The target was the C-terminal domain of glutathione S-transferase U7 from Arabidopsis thaliana: DPYERTMARFWSKFVDEQIYVTAMKVVGKTGKERDAVVEATRDLLMFLEKELVGKDFLGGKSLGFVDIVATLVAFWLMRTEEIVGVKVVPVEKFPEIHRWVKNLLGNDVIKKCIPPEDEHLKYI

The binder began as this nanobody: QLQLVESGGGLVQAGGSMRLSCAASGTIADMLVGWHRQAPGKQRELVAKILDEVTAYDDSVKGRFTISRDNTKNTVYLQMNSLKVEDTAVYYCAALHPDVPSGIYWGQGTQVTVSS

Predicted complex (target, then binder):
């Protein structure tokens, strides 16, 4: 589907080049600088949130490459919340992103790209 | 800094037509451009979007609205036909750059009022 392919390419870049790059700036920051990064990241996330309404996958009706790339970014964002102690992606503001991530983390292909939860918990 | 300026809004009778323009100060050829609207007391909602030659529409406007672009003029249009009173809103264009950090741009909006 030309529409699905075109939008999947756009969202792959947006997640990787905009959301991830902006969110990475939170590492090593505190106070107002960190708040500004969180706000900028949330502004970008809102566009992703709206795109996911009514979709099981960002790439369309089935799991696509864009979903795999985006899951790695989502995992990183949630790790960042644990490390820095600030909510970047609160579920009350981003319910569609949380639904989508939960579904993706249950996928066998994606589980192989992300550390097991029990190993993760040992280091917390 | 890319700037977006909407124009073409105004008062129109129900059943009528109107064309909105979103003029950009630079190239928007590789950007996702959307028209959004915000009625009084409601959240801003996406109405239509265009990237390259592909388009998508909110269900409430399908078959009545058409989004198009002219990259030589750096302009995106929204042709609105068979207008209804519930289409009354401030219409905003937004442009998203795929790979430039903080590449979200909004216009200031243009009012569309549909009278019965």

The site lay across the target's helices, where Tyr3, Met7, Phe10, Phe14 and Phe47 formed a hydrophobic surface bordered by polar residues such as Gln18 and Glu51. The nanobody's CDR2 loop covered the Tyr3 end, CDR1 touched Phe10, and CDR3 lay over the three phenylalanines and Gln18. Numbering is sequential along each chain, with no antibody scheme. All structures and binding effects here were computed, not measured. Each step altered the incumbent, the best design up to that point.

## Step 1: Leu51 and Asp99

The binder received phenylalanine in place of Leu51, which rested on target Thr6, Met7 and Phe10, and glutamate in place of Asp99, which touched target Glu17. Predicted binding was essentially unchanged, and the starting design stayed. The ring kept leucine's partners, while the glutamate formed a salt bridge with target Lys13, to no evident net benefit.

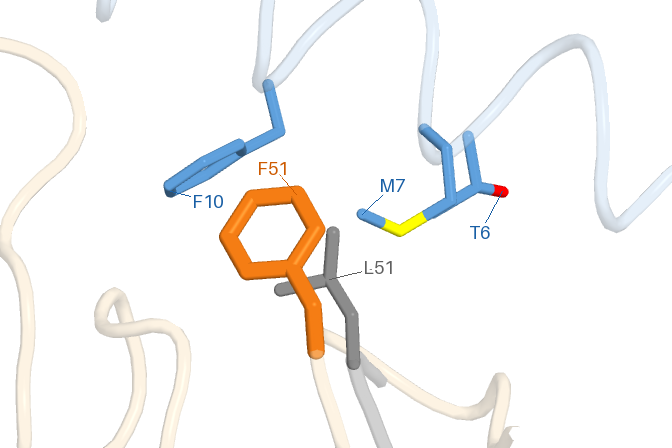
Phenylalanine (orange) in place of Leu51 (gray), with target Thr6, Met7 and Phe10 (blue). In every panel, a dashed line is a polar contact in that particular model; the description keeps to bonds found in a majority of the models.

## Step 2: Val54

Lysine went in place of Val54, a CDR2 residue lying against target Tyr3 and Thr6. The change was predicted to weaken binding and was dropped. No reliable pose emerged, though a long, charged side chain may have suited this spot poorly in the starting arrangement.

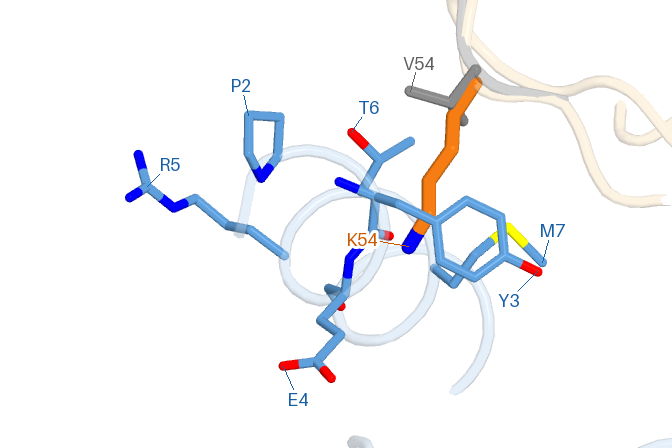
Lysine in place of Val54, overlaid on the earlier pose near target Tyr3, Thr6 and Met7.

## Step 3: His97 and Ile104

CDR3 took aspartate in place of His97, which made a backbone hydrogen bond to target Gln18, and leucine in place of Ile104, which contacted target Asp43, Leu44 and Phe47. The modelled interaction got much weaker, so the incumbent stood. The variant could not be placed with confidence, and neither change could be singled out.

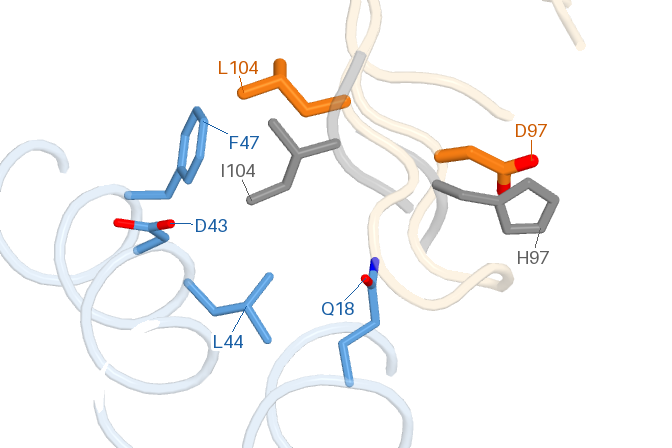
Aspartate in place of His97 and leucine in place of Ile104, with target Gln18, Asp43, Leu44 and Phe47.

## Step 4: Pro98 and Asp99

Next came serine in place of Pro98 and arginine in place of Asp99. The proline had touched target Phe10 and Lys13 and shared a backbone hydrogen bond with Phe14; the aspartate had met target Glu17. The pair was predicted to be harmful and was set aside. Its pose was uncertain, but losing a nonpolar side chain beside target Phe10 may have contributed.

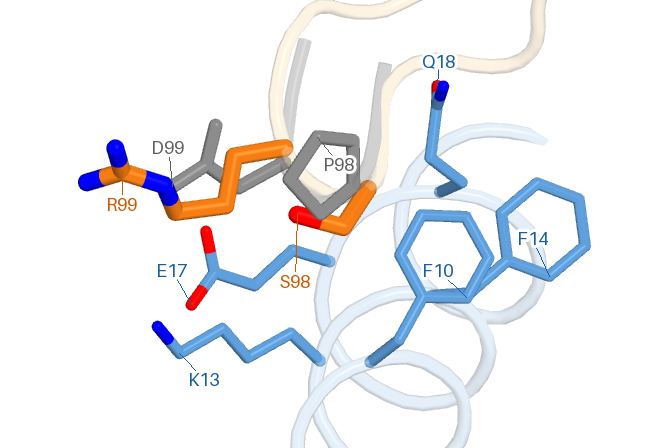
Serine in place of Pro98 and arginine in place of Asp99, with target Phe10, Lys13, Phe14 and Glu17.

## Step 5: Leu51

Glutamine was tried in place of Leu51, CDR2's contact with target Thr6, Met7 and Phe10. Predicted binding was sharply reduced, leaving the incumbent in place. There was no trustworthy pose, but the earlier tolerance of phenylalanine suggested that this patch needed a hydrophobic partner.

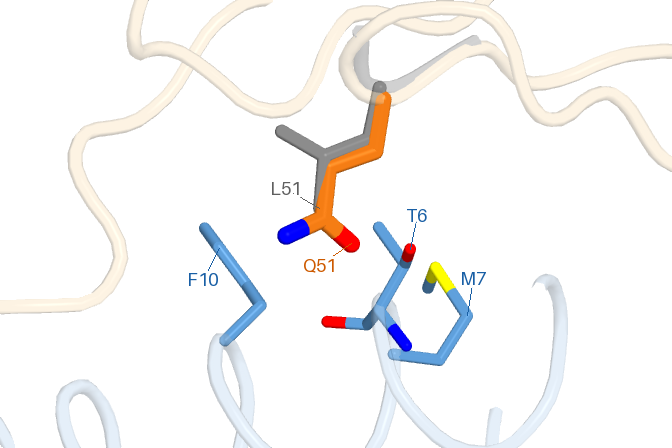
Glutamine in place of Leu51, overlaid on the earlier pose with target Thr6, Met7 and Phe10.

## Step 6: Leu96

This step put glutamine in place of Leu96, a CDR3 residue nestled among target Phe10, Phe14 and Phe47. It was predicted to be strongly deleterious and was discarded. The pose was unresolved. Burying an amide among aromatic rings probably cost hydrogen bonds to water that the rings could not repay.

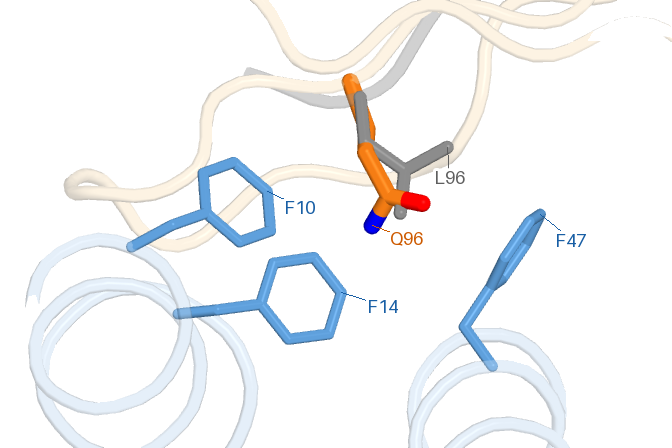
Glutamine in place of Leu96, overlaid on the earlier pose with target Phe10, Phe14 and Phe47.

## Step 7: Val54 and His97

Lysine in place of Val54, the neighbour of target Tyr3 and Thr6, was combined with aspartate in place of His97, which hydrogen-bonded to target Gln18. Together they were predicted to weaken binding greatly, and neither was kept. No dependable pose explained it, but the larger loss than with lysine alone suggested a cost from aspartate in this setting.

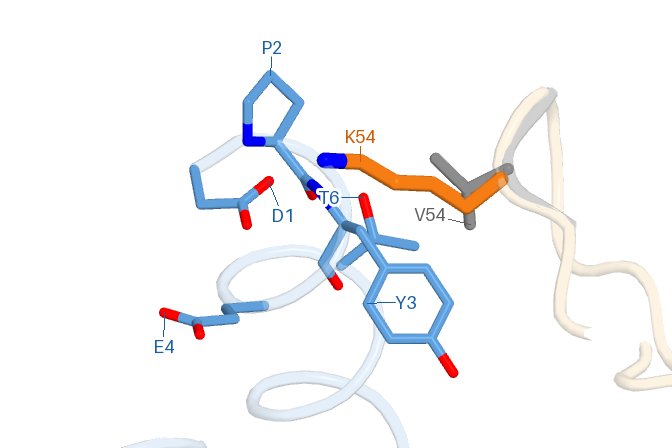
Lysine in place of Val54, overlaid on the earlier pose near target Tyr3, Glu4 and Thr6.

## Step 8: Ala56 and Ser102

The binder took threonine in place of Ala56, which touched target Tyr3 from CDR2, and arginine in place of Ser102, which made a backbone hydrogen bond to target Gln18 from CDR3. Predicted binding was reduced, and the incumbent remained. Added bulk was a possible cause, though the geometry was too uncertain to tell.

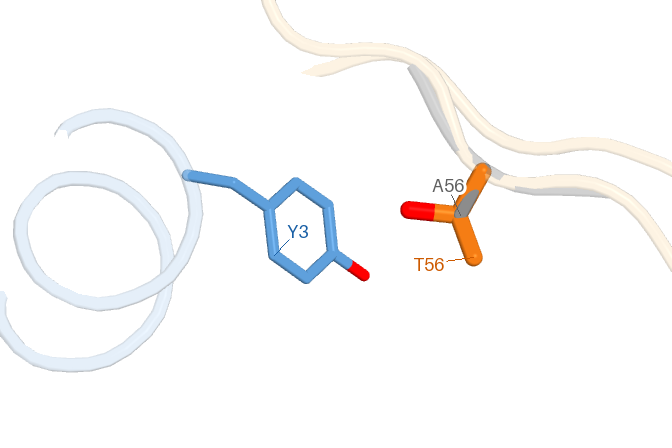
Threonine in place of Ala56, overlaid on the earlier pose with target Tyr3.

## Step 9: Asp52

Leucine went in place of Asp52, a CDR2 residue that only grazed target Thr6. The change was predicted to be helpful, and this design became the incumbent. Leucine made equally little contact, so the contacts did not explain the gain. Shedding a charge near a hydrophobic surface may have helped.

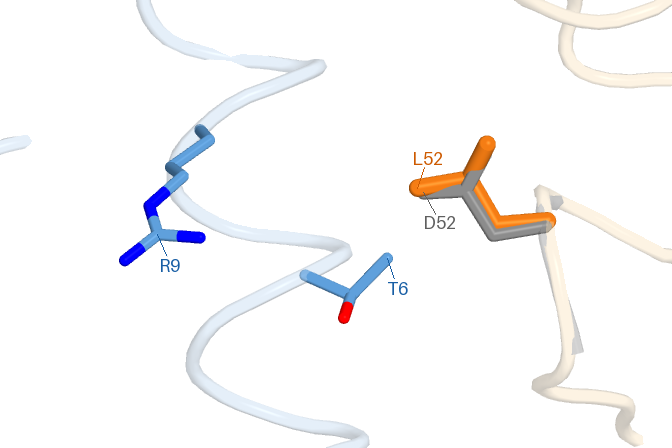
Leucine in place of Asp52, with target Thr6 and Arg9.

## Step 10: Val54

With Leu52 now in the binder, lysine was tried in place of Val54, which still rested on target Tyr3 and Thr6. The modelled interaction got weaker, so valine stayed. Lysine retained only Tyr3, and the binder shifted. Its framework Arg44 gained salt bridges to target Glu39 and Asp43, which apparently did not offset packing lost around target Thr6 and Met7.

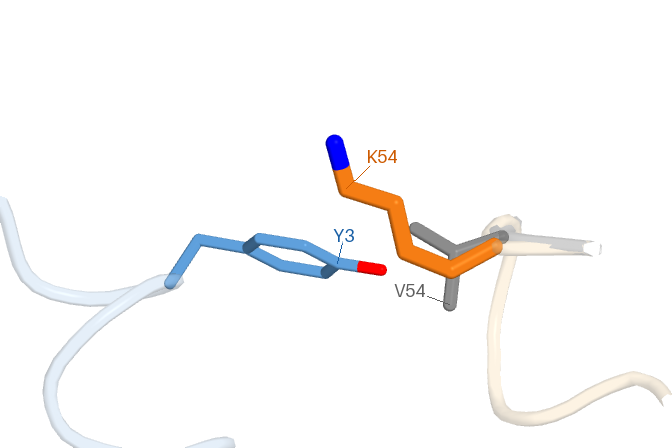
Lysine in place of Val54 beside target Tyr3, with the old binder overlaid on the new pose.

## Step 11: Pro98

CDR3 received valine in place of Pro98, which lay against target Phe10 and Lys13 and bonded to the Phe14 backbone. This was predicted to be deleterious and was not adopted. Valine kept the hydrogen bond and touched both phenylalanines. The pose moved, however, taking binder Leu32 from target Met7 and Phe10 to Phe14 and Phe47, perhaps an unfavorable trade.

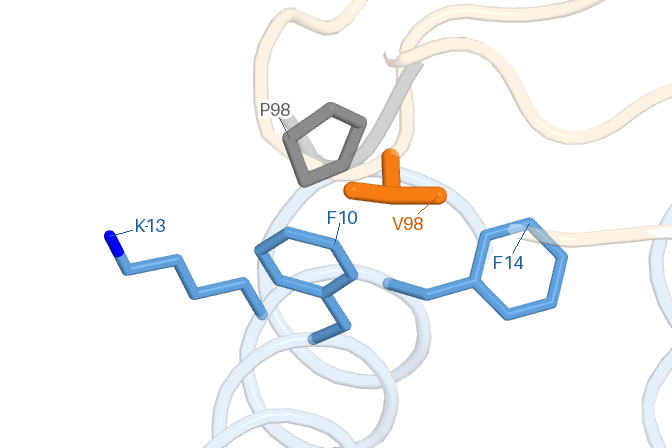
Valine in place of Pro98, with target Phe10, Lys13 and Phe14.

## Step 12: Val100

Histidine went in place of Val100, another CDR3 residue with a backbone hydrogen bond to target Gln18. Predicted binding was reduced, and valine was retained. The bond survived, leaving no clear explanation in the contacts.

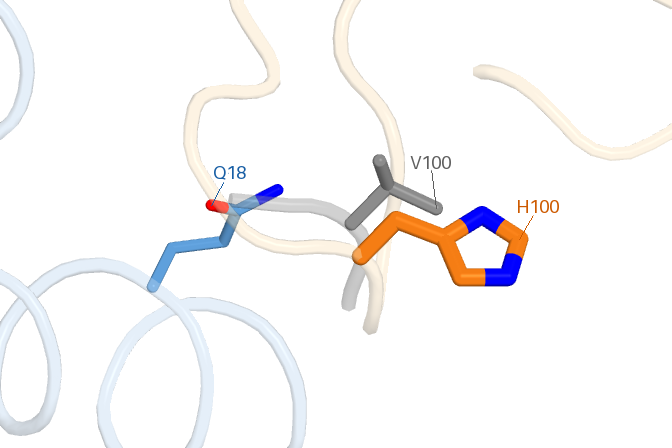
Histidine in place of Val100, with target Gln18.

## Step 13: Pro98 and Ile104

Valine in place of Pro98, beside target Phe10, Lys13 and Phe14, was paired with leucine in place of Ile104, against target Asp43, Leu44 and Phe47. Predicted binding was greatly improved, and both changes entered the incumbent.

In a shifted pose, Val98 packed against target Phe10, Lys13 and Phe14 and made a backbone hydrogen bond to Gln18. Leu104 kept isoleucine's partners, while binder Leu32 gained target Trp11, Phe14 and Phe47. Only Leu104 distinguished this design from step 11, so it made the difference alongside Val98. Its different branching may have let the loops settle better, although step 3 cautioned against assuming a benefit in every setting.

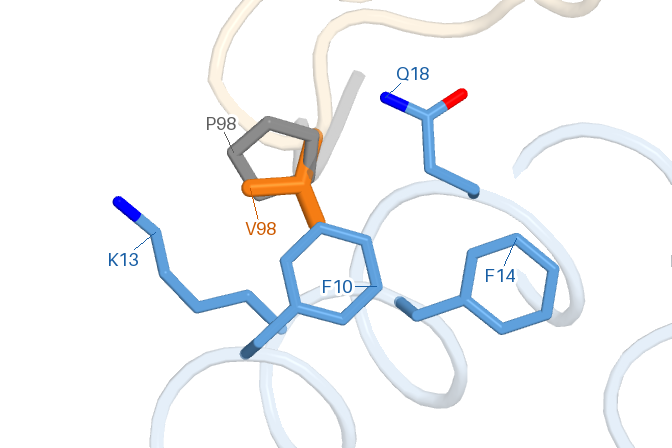
Valine in place of Pro98, with target Phe10, Lys13, Phe14 and Gln18.

## Step 14: Lys49 and Leu51

CDR2 took tyrosine in place of Lys49 and methionine in place of Leu51. The lysine had lain along target Phe47 and Lys50 and formed a salt bridge with Glu51; the leucine had covered target Met7, Phe10 and Trp11. The pair was predicted to be very harmful and was rejected. The binder moved, and neither new residue held a consistent contact, plausibly because charge pairing and hydrophobic fit were disturbed together.

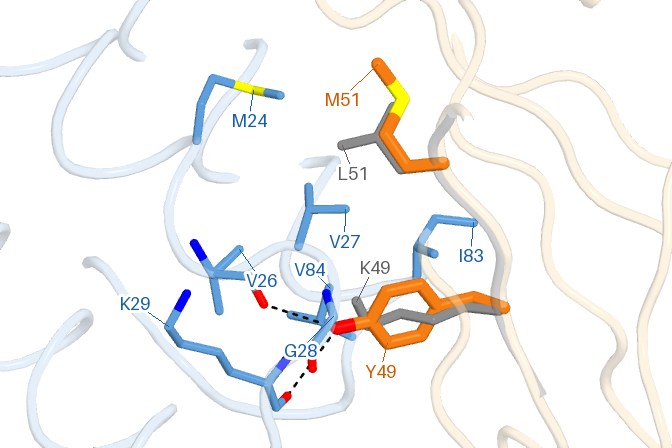
Tyrosine in place of Lys49 and methionine in place of Leu51, with the old binder overlaid on the new pose near target Met24, Val27 and Ile83.

## Step 15: Val54 and Ala56

Lysine went in place of Val54, by now against target Tyr3 and Met7, and asparagine in place of Ala56, which just brushed target Lys50. These changes were predicted to strengthen binding and were carried forward.

Lys54 touched target Met7 and formed a salt bridge with Glu51, despite the like charge of target Lys55 nearby. Asn56 packed against target Lys50 and hydrogen-bonded to its backbone. Binder Leu52 also reached target Tyr3, while His97 lost its bond to target Gln18. The shift in step 13 may have given lysine an acidic partner it had lacked, but its share could not be separated from asparagine's.

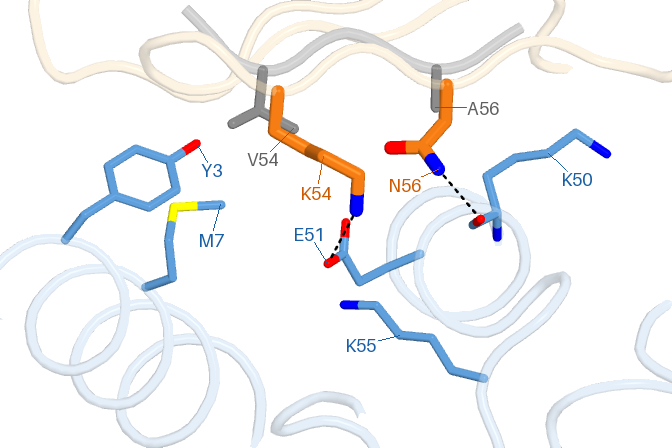
Lysine in place of Val54 and asparagine in place of Ala56, with target Met7, Lys50, Glu51 and Lys55.

## Step 16: Leu32

CDR1 received valine in place of Leu32, which spanned target Phe10, Phe14 and Phe47. The modelled interaction got far weaker, and leucine stayed. Valine no longer touched Phe14, suggesting that this position needed reach as well as hydrophobicity.

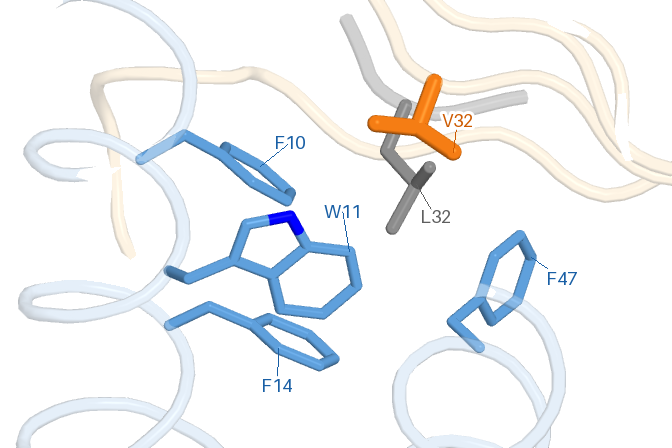
Valine in place of Leu32, with target Phe10, Trp11, Phe14 and Phe47.

## Step 17: Asn56 and Pro101

The binder took glutamate in place of Asn56, which bonded to the backbone of target Lys50, and leucine in place of Pro101, a CDR3 residue skimming target Gln18. Predicted binding was greatly reduced, so the incumbent held. Both new residues made only glancing contact, and packing elsewhere on target Trp11 and Phe14 thinned. Glutamate's side chain cannot donate a hydrogen bond as asparagine's can, which may explain part of the loss.

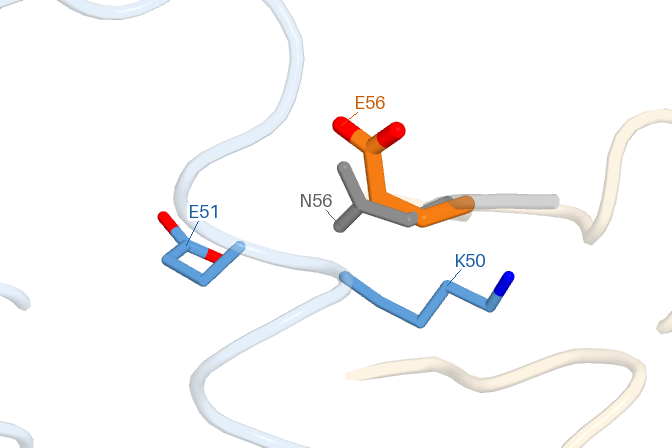
Glutamate in place of Asn56, with target Lys50 and Glu51.

## Step 18: Lys54 and Asp99

Leucine went in place of Lys54, which touched target Met7 and paired with Glu51, and tyrosine in place of Asp99, now paired with target Lys13. The combination was predicted to be highly deleterious and was dropped. No reliable pose was found, but removing both salt bridges was a plausible cause.

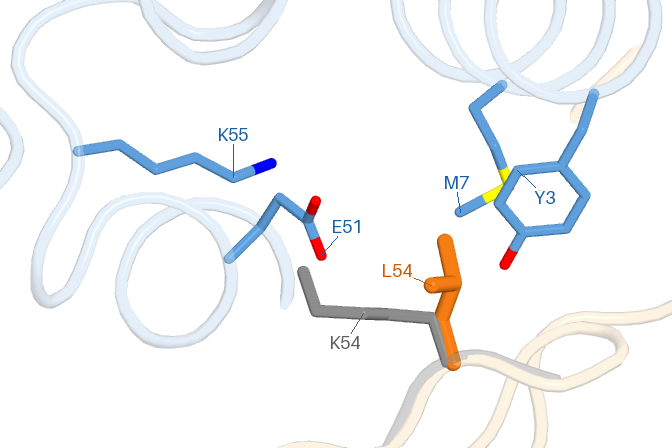
Leucine in place of Lys54, overlaid on the earlier pose with target Tyr3, Met7, Glu51 and Lys55.

## Step 19: His97

Aspartate was tried alone in place of His97, by now scarcely in contact with target Gln18. It was predicted to be neutral, and the incumbent remained. Aspartate was similarly peripheral. The contrast with steps 3 and 7 suggested that this position mattered less once the interface had rearranged.

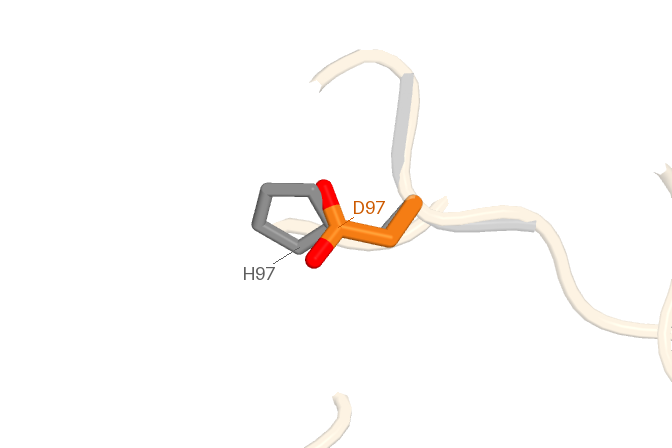
Aspartate in place of His97, with no target residue close enough to draw.

## The resulting design

The best design came from step 15, and its predicted binding was greatly improved over the start. It carried leucine in place of Asp52, lysine in place of Val54, asparagine in place of Ala56, valine in place of Pro98 and leucine in place of Ile104, with a confidently modelled interface.

Its sequence was: QLQLVESGGGLVQAGGSMRLSCAASGTIADMLVGWHRQAPGKQRELVAKILLEKTNYDDSVKGRFTISRDNTKNTVYLQMNSLKVEDTAVYYCAALHVDVPSGLYWGQGTQVTVSS

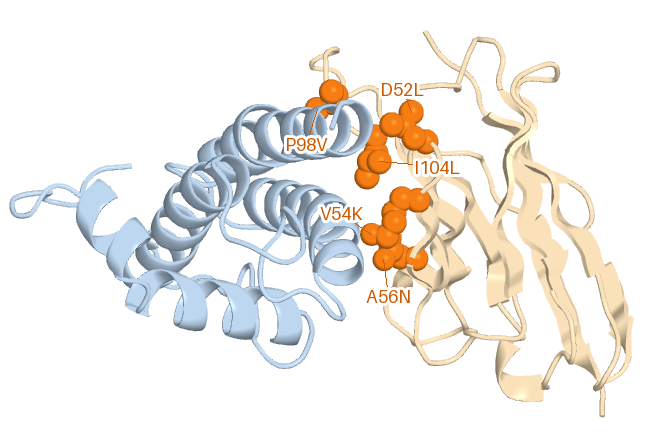
The whole final complex, with the target pale blue, the binder pale orange and side chains differing from the start as orange spheres.

## What this target wanted

The predictions favored hydrophobic side chains over target Met7, Phe10, Trp11, Phe14 and Phe47, supplied by binder Leu32, Leu51, Leu96, Val98 and Leu104. Shape counted too: position 32 needed leucine's reach, and Val98 was favored only alongside Leu104. At nearby position 52, leucine was preferred to aspartate.

Around that core, they favored complementary polar groups. Binder Lys49 and Lys54 paired with target Glu51, binder Asn56 and Asp58 engaged target Lys50, and binder Arg44 and Asp99 met target Asp43 and Lys13, respectively. CDR3 held target Gln18 through backbone hydrogen bonds.

The predictions argued against glutamine at binder positions 51 or 96, a shorter side chain at 32, histidine at 100, and paired changes that stripped away the rim's salt bridges or hydrogen bonds. These preferences depended on context: lysine at 54 was favored only in the shifted pose, with Asn56 beside it and target Glu51 within reach.